Substitutions in an antibody Fv directed at a P27 family phage terminase small subunit

The target was the small subunit of a P27 family phage terminase, or possibly one domain of that protein. The binding site was a mostly helical surface near the N-terminus, rich in lysine and arginine. All structures and outcomes were computed rather than measured, with each effect obtained by comparing the predicted interfaces of two designs.

Target sequence: MTIRKLELQLMSRIDQDDLIEVKKIKRYIQLIKLDIACDRAIKKDGSTIVIENGTQRFIKSHPAMTEKMKINAQLIALEKTFNFISEGDAPSSTPSPVEEEPTEDDLI

Starting antibody Fv: VH: QVQLQESGPGLVKPSQTLSLTCSFSGFSEDPSELSFGWIRQPSGKGLEWLAHIEYDDKKYYNPSLKSRLTISKDTSKNQVSLKITSVTAADTAVYFCAHLELDIRAFDYWGQGTLVTVSS VL: DIQMTQSTSSLSASVGDRVTITCRASQSVDDELNWYQQKPGKAVKLLIYYASVLESGVPSRFSGSGSGTDYTLTISSLQQEDFATYFCQQTFSDAWTFGQGTKLEIK

Here is the predicted structure of the unmutated complex.
Amino acid sequence: MTIRKLELQLMSRIDQDDLIEVKKIKRYIQLIKLDIACDRAIKKDGSTIVIENGTQRFIKSHPAMTEKMKINAQLIALEKTFNFISEGDAPSSTPSPVEEEPTEDDLI
Amino acid sequence: QVQLQESGPGLVKPSQTLSLTCSFSGFSEDPSELSFGWIRQPSGKGLEWLAHIEYDDKKYYNPSLKSRLTISKDTSKNQVSLKITSVTAADTAVYFCAHLELDIRAFDYWGQGTLVTVSS
Amino acid sequence: DIQMTQSTSSLSASVGDRVTITCRASQSVDDELNWYQQKPGKAVKLLIYYASVLESGVPSRFSGSGSGTDYTLTISSLQQEDFATYFCQQTFSDAWTFGQGTKLEIK
């Protein structure tokens, strides 16, 4: 799917023997998963929540809104550190994701 | 409130085609944006994924059953359907439809299931 | 196909216990793993996705952990309503598979 294809594309653009670069990509993918989880929480709960404190009621931004801001900052910071080895080349040894999108179409 | 309701024939004779329908309602998204799957459970056994259909009409089938399965979605009727050809006693199960949240690749809303018995 | 194995088919525990249910994949599924709860007469419920992310509305006593081939669902303090069958599911491959389930019974 989209996240898996993104990970494969990023892995194909680094020296995979460079374990620091591999770890950066793994962390980047994990941050994207957390961002999706935040989007889902907001979808189910709404962008604001009601806080009750004794007899008082407050409307407050959903906690996931703040978490998304932190995640975006980390994603941007991490993106600046990638060391891609073949910017001019097609991703890795296969042009697989786009030209072979038939993995869903190939489902037997 | 999200609701999924399976309906089926209850009893089907061997070699016939089993047809299942799932009626869905209560989603905030337009029906054309929704993805669904079918899962079955034989009595006293685990869950088996059969197929799913994504919002863009892409279809995915369990490889062990693919030649016998057809999934479809009719957005005008708010329905998802599954057909299973050439049924045998091994197809006796409770059949569930479920909404597929594609971004997380999980079935987040399930129907109650409908029992289908294959018997002569 | 990736086989998902829940080595314990039935587990007995008391209210208040910490319960751990395990799921092993025949190959790495890279955290593309979900946990579901099934109770008789009720719709199946999604508990956890991405191996460790708690679905909104699920009690915080549920948690998921693990990586690679080995995953666990933990209930930190078992409640009466947690009596159910629990399934893991991988969605890493194109052929999605469930574990056979672990039935949690009240001792």

Binder residues carry the prefix H: for the heavy chain or L: for the light chain, and residues without a prefix belong to the target. Numbering is sequential along each chain. Each trial was built on, and compared with, the best design at that point, called the parent sequence.

1. H:K58→H in CDR-H2 was combined with H:I104→D in CDR-H3. H:K58 had made no steady contact with the target, whereas H:I104 had packed against R40. Owing to these substitutions, the predicted complex weakened greatly, and the parent sequence was retained. The variant could not be placed reliably on the target, so its contacts were unknown. Aspartate might seem a natural partner for arginine, but it cannot cover the hydrocarbon part of that side chain as isoleucine can. Lost packing was therefore a plausible cause, although neither substitution was tested alone.

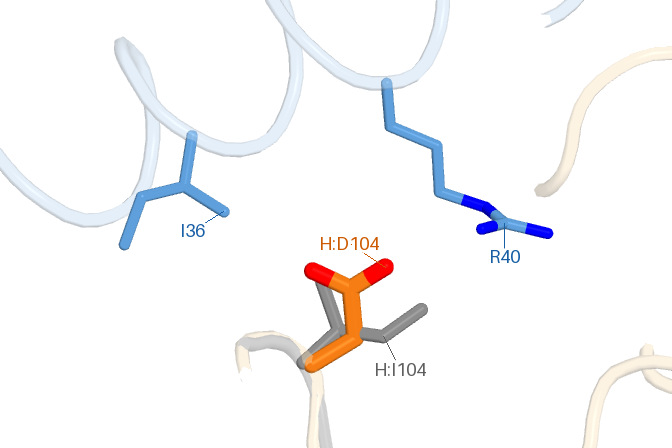
H:I104→D overlaid on the parent pose near I36 and R40, with the old side chain in gray, the new one in orange and target residues in blue. Only one of the repeated predictions is pictured each time, with dashes for its possible hydrogen bonds; the text goes by what most predictions agree on, which may be fewer bonds.

2. L:S56→E in CDR-L2 was paired with L:D94→Y in CDR-L3. L:S56 had rested against K44 and shared a backbone hydrogen bond with it, while L:D94 had no consistent partner. The pair left the binder's modelled hold on the target far looser than that of the parent sequence and was discarded. No dependable binding pose emerged. A longer, acidic side chain may have fitted poorly beside K44 and its neighbor D45, but an effect of the bulky new tyrosine could not be excluded.

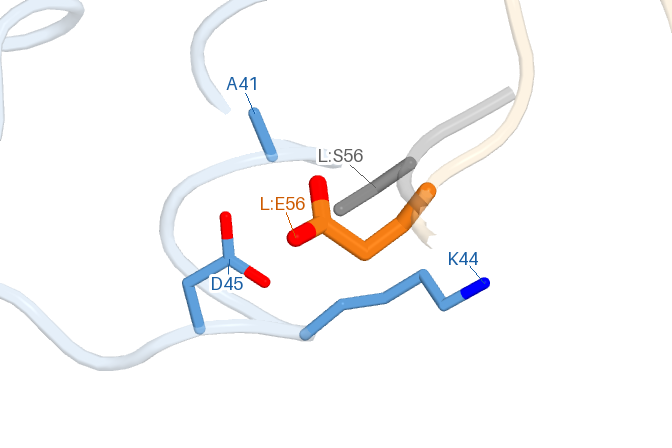
L:S56→E overlaid on the parent pose, with target residues A41, K44 and D45.

3. H:Y60→I replaced a CDR-H2 tyrosine that had no persistent contact with the target. When it was put into the binder, predicted affinity held at about the same level, and the parent sequence was kept. The isoleucine found no regular partner either, suggesting that the interface did not depend on an aromatic ring here.

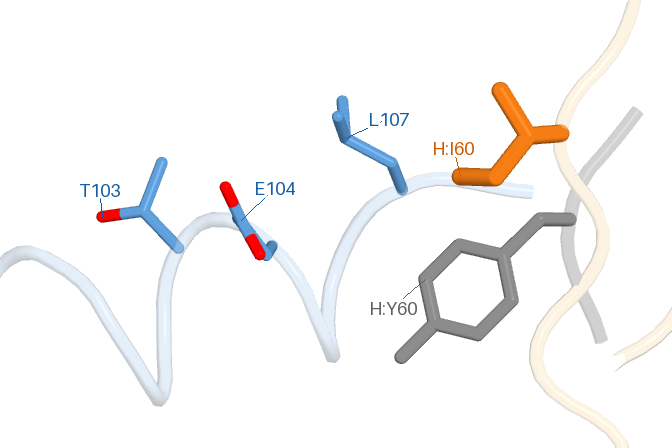
H:Y60→I, shown with target residues T103, E104 and L107.

4. H:Y61→I made the same exchange at the next position, where the tyrosine had also lacked a steady contact. The main observation was that it left the computed interaction essentially alone, and it was not carried forward. H:I61 likewise formed no lasting contact, so this stretch of CDR-H2 appeared to contribute little directly.

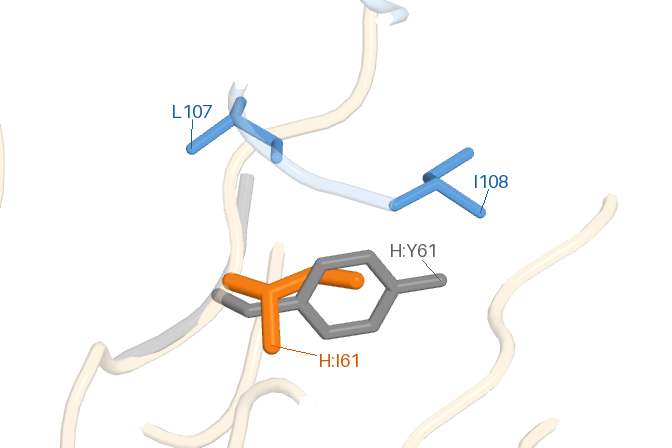
H:Y61→I, shown with target residues L107 and I108.

5. L:E55→D shortened an acidic CDR-L2 side chain by one methylene group. The glutamate had formed salt bridges with R40 and K44 and had also packed against K44. Provided the aspartate was present, the binder's predicted hold tightened, and this variant became the parent sequence. L:D55 kept the salt bridges, although the packing against K44 disappeared. The shorter side chain may have presented the same charge with less flexibility to lose on binding, but the contacts alone did not explain the gain.

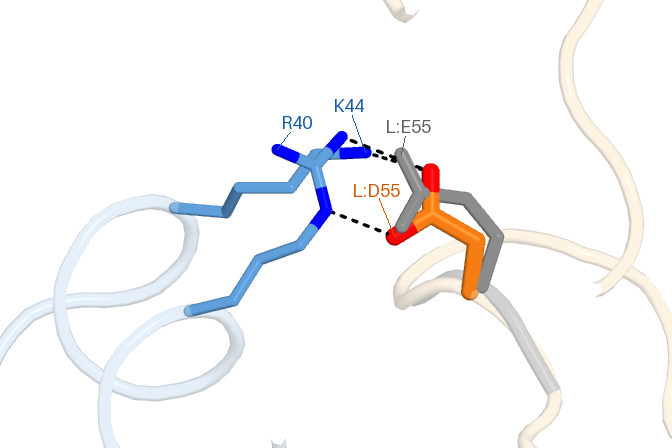
L:E55→D beside target residues R40 and K44.

6. H:R105→V removed a positive charge from CDR-H3, at a residue with no steady partner on the target. With this substitution, the modelled complex stayed about as stable as before, and the parent sequence was unchanged. The valine did not engage the target. Elsewhere, H:K58 no longer lay close to the similarly charged K5, but any relief of repulsion was apparently too small to matter.

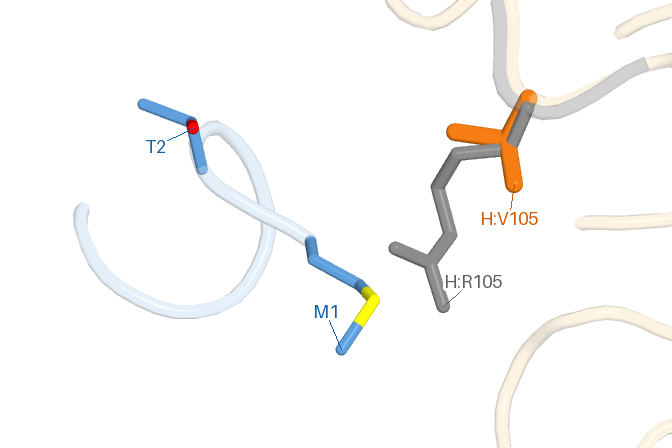
H:R105→V, shown with target residues M1 and T2.

7. H:R105→N replaced the same unengaged arginine with a neutral, polar residue. It left the predicted hold on the target much as it was and was not adopted. The asparagine made no consistent contact, and L:D30 lost its backbone hydrogen bond to K33. Neither that bond nor the side chain at H:105 seemed decisive in this background.

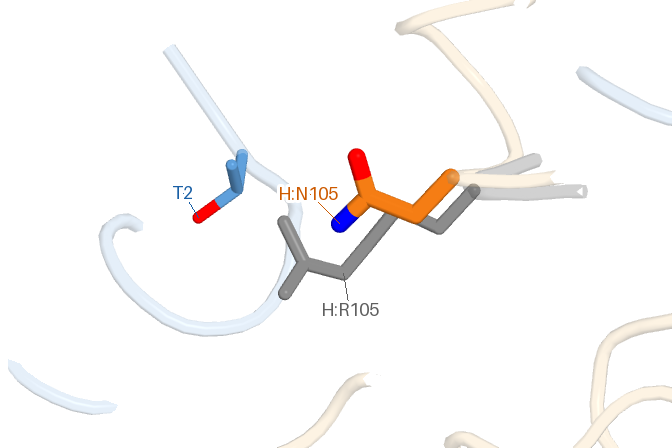
H:R105→N, shown with target residue T2.

8. H:E101→D in CDR-H3 was introduced together with L:V53→I in CDR-L2. In the parent sequence, H:E101 had formed a salt bridge with K43, and L:V53 had lain against A37. When the pair was put into the binder, predicted affinity rose, and both substitutions were carried forward. H:D101 now paired with R40, and L:I53 packed against K33. L:S56 gained contact with A41, while K33 lost its backbone hydrogen bond with L:D30 and its salt bridge with L:E32. Acidic groups concentrated around R40, or added nonpolar contact along the stem of K33, may have outweighed those losses. The contributions of the two substitutions could not be separated.

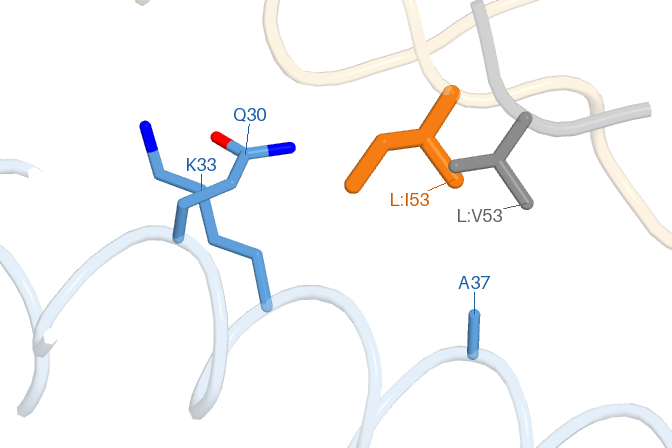
L:V53→I beside target residues Q30, K33 and A37.

9. L:D55→P was combined with L:F92→V in CDR-L3. L:D55 had formed salt bridges with R40 and K44, and L:F92 had packed against R4 and made a backbone hydrogen bond to it. Owing to these changes, the computed complex weakened sharply, and neither was kept. The pose was too uncertain for contacts to be assigned. Proline removed the charge that had paired with R40 and K44 and could also have distorted the loop, while valine may have been too short to reach R4. Either could have accounted for the decline.

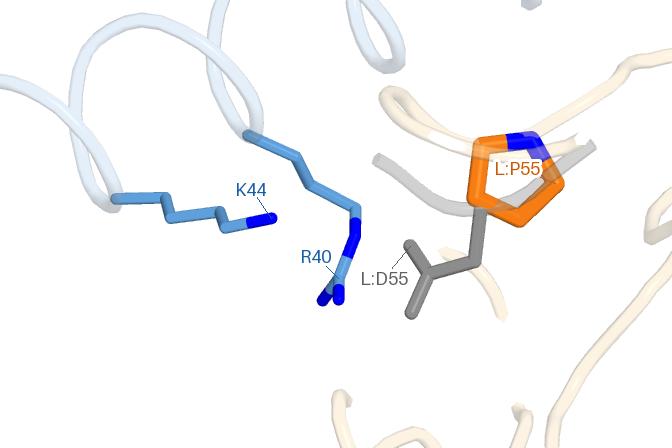
L:D55→P, shown with target residues R40 and K44.

10. H:L102→I exchanged a CDR-H3 leucine, which had no regular contact with the target, for its isomer. The point to note was that it made little difference to the predicted interaction, so the parent sequence stood. The isoleucine also stayed clear of the target, which probably explained why moving the branch point of the side chain was tolerated.

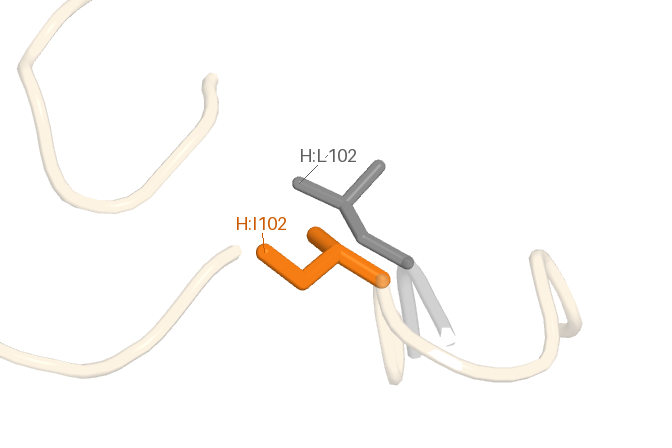
H:L102→I, with no target residue near enough to be drawn.

11. H:E29→G in CDR-H1 was paired with H:R105→P. H:E29 had formed a salt bridge with K43, and in the current parent sequence H:R105 had lain near the positive charge of R4. With both substitutions present, the binder's expected hold remained about the same, and they were not retained. Neither new residue made a steady contact. The salt bridge to K43 may have been worth little, as is common for solvent-exposed ion pairs, or its loss may have been offset by reduced repulsion near R4.

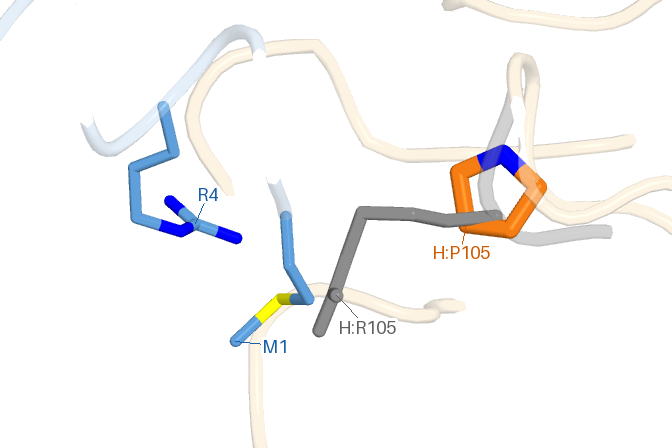
H:R105→P, shown with target residues M1 and R4.

12. H:R105→V was tested again, this time with L:F92→L. Both original residues had been close to R4, the arginine as a like charge and the phenylalanine through packing and a backbone hydrogen bond. Owing to the pair, the predicted complex strengthened, and the variant became the parent sequence. H:V105 made no lasting contact, L:L92 packed against R4 without the hydrogen bond, and L:D30 gained a salt bridge to R4. Removing a nearby positive charge and trimming the ring may have let R4 settle against the aspartate. The valine alone had made little difference in trial 6, but H:R105 had shown no close approach to R4 in that background, so the gain could not be assigned to leucine alone.

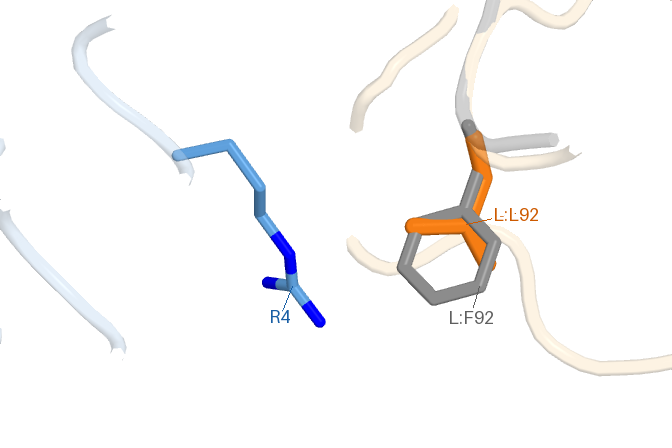
L:F92→L beside target residue R4.

13. L:Y50→E and L:I53→N made two CDR-L2 positions more polar. L:Y50 had packed against I3 and K33, and L:I53 against K33. The substitutions left the modelled hold much looser than that of the parent sequence and were rejected. The binder shifted, with L:E50 lying against T2 and I3 and hydrogen bonding to the backbone of I3 and R4, while L:N53 only grazed K33. H:D101 and H:D108 gained salt bridges to K43, and H:V105 met T2. However, H:D103 lost its packing on I36, and L:D30 parted from both R4 and the like-charged E7. The new contacts apparently could not replace the nonpolar cover over K33, even though added negative charge might have seemed suited to this basic site.

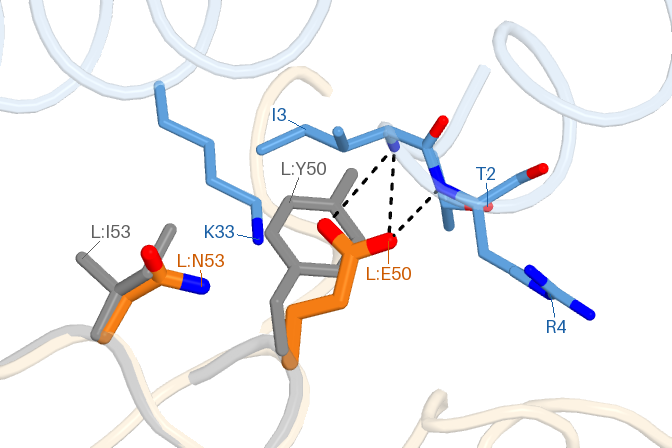
L:Y50→E and L:I53→N near T2, I3, R4 and K33, with the parent binder overlaid on the variant's pose.

14. H:D101→S was combined with L:Y50→R. The aspartate had formed a salt bridge with R40, and the tyrosine had rested on I3 and K33. When these were put into the binder, predicted affinity fell steeply, and the parent sequence was retained. The pose moved, leaving H:S101 in only marginal contact with R40 and L:R50 packed against K33, positive charge beside positive charge. L:S56 gained a hydrogen bond to D45, but L:D30 lost its salt bridges with R4 and K26, and L:I53 came away from K33. Repulsion at K33 and the missing charge at R40 were both credible causes, and the trial did not distinguish between them.

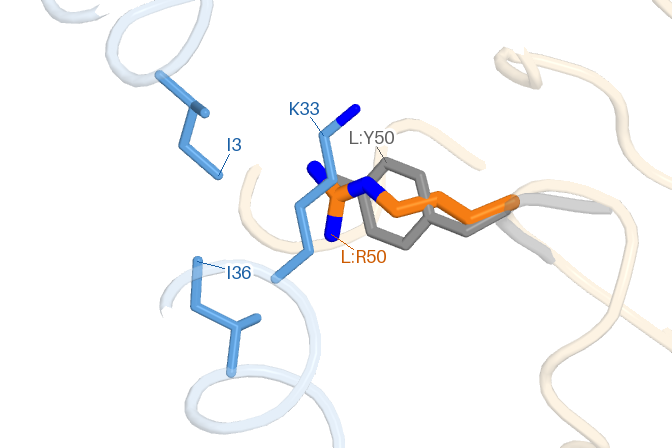
L:Y50→R near I3, K33 and I36, with the parent binder overlaid on the variant's pose.

15. L:S56→F placed a large aromatic side chain where serine had packed against A41 and K44 and made a backbone hydrogen bond to K44. The essential result was that it weakened the predicted interaction, and it was not kept. L:F56 preserved those contacts and added packing against D45, so no lost contact explained the decline. Crowding, or partial burial of the charge on D45, was possible. A preference for a small residue here would also fit trial 2, in which glutamate occupied this position.

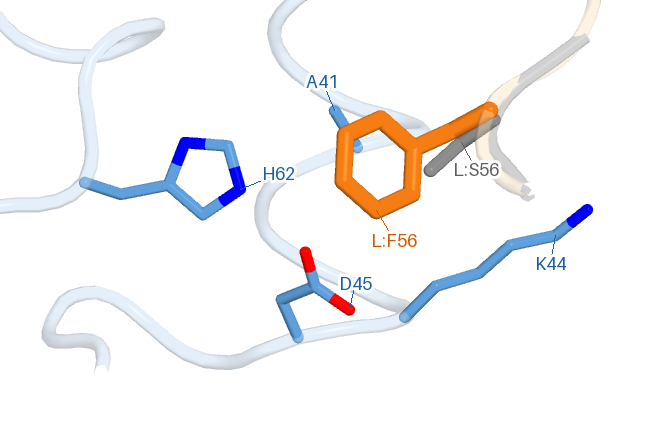
L:S56→F near A41, K44 and D45, with the parent binder overlaid on the variant's pose.

The best design overall was that of trial 12, which carried H:E101→D, H:R105→V, L:V53→I, L:E55→D and L:F92→L. It was predicted to bind far better than the starting design, and its interface was modelled with moderate confidence.

Final sequence: VH: QVQLQESGPGLVKPSQTLSLTCSFSGFSEDPSELSFGWIRQPSGKGLEWLAHIEYDDKKYYNPSLKSRLTISKDTSKNQVSLKITSVTAADTAVYFCAHLDLDIVAFDYWGQGTLVTVSS VL: DIQMTQSTSSLSASVGDRVTITCRASQSVDDELNWYQQKPGKAVKLLIYYASILDSGVPSRFSGSGSGTDYTLTISSLQQEDFATYFCQQTLSDAWTFGQGTKLEIK

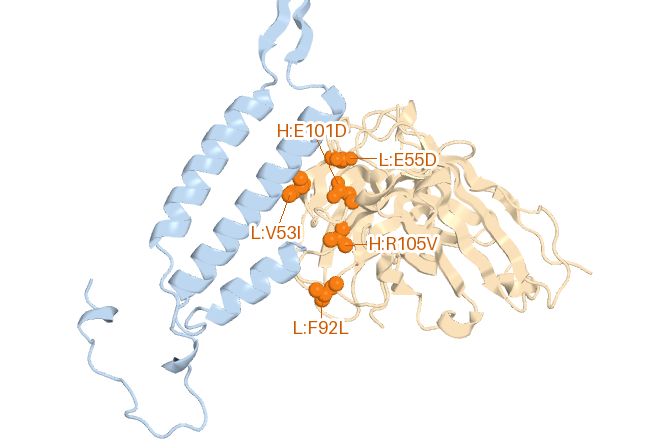
The whole final complex, with the target in pale blue, the binder in pale orange and the side chains that differ from the start as orange spheres.

Taken together, the predictions favored a binder that met the target's lysines and arginines with acidic groups at their charged tips and nonpolar surface along their stems. R40 was central, forming salt bridges with H:D101, H:D108 and L:D55 and packing against H:I104 and L:Y49, while H:D103 rested on nearby I36. Aspartate was preferred to glutamate at L:55, where it also reached K44, and the same shortening at H:101 was part of a favorable pair. Around K33 and I3, the favored residues were aromatic or aliphatic, namely L:Y50 and L:I53. Near R4, the best combination was leucine at L:92, an uncharged residue at H:105 and aspartate at L:30, which also paired with K26. A small serine suited L:56, whereas the changes tried at H:60, H:61 and H:102 mattered little.

The predictions disfavored bulk at L:56. On the less direct evidence of paired substitutions, they also argued against charged or strongly polar replacements for the packing residues H:I104, L:Y50 and L:I53, and against removing the acidic side chains at L:55 and H:101. Although the site was basic, they did not favor adding negative charge at the expense of close packing.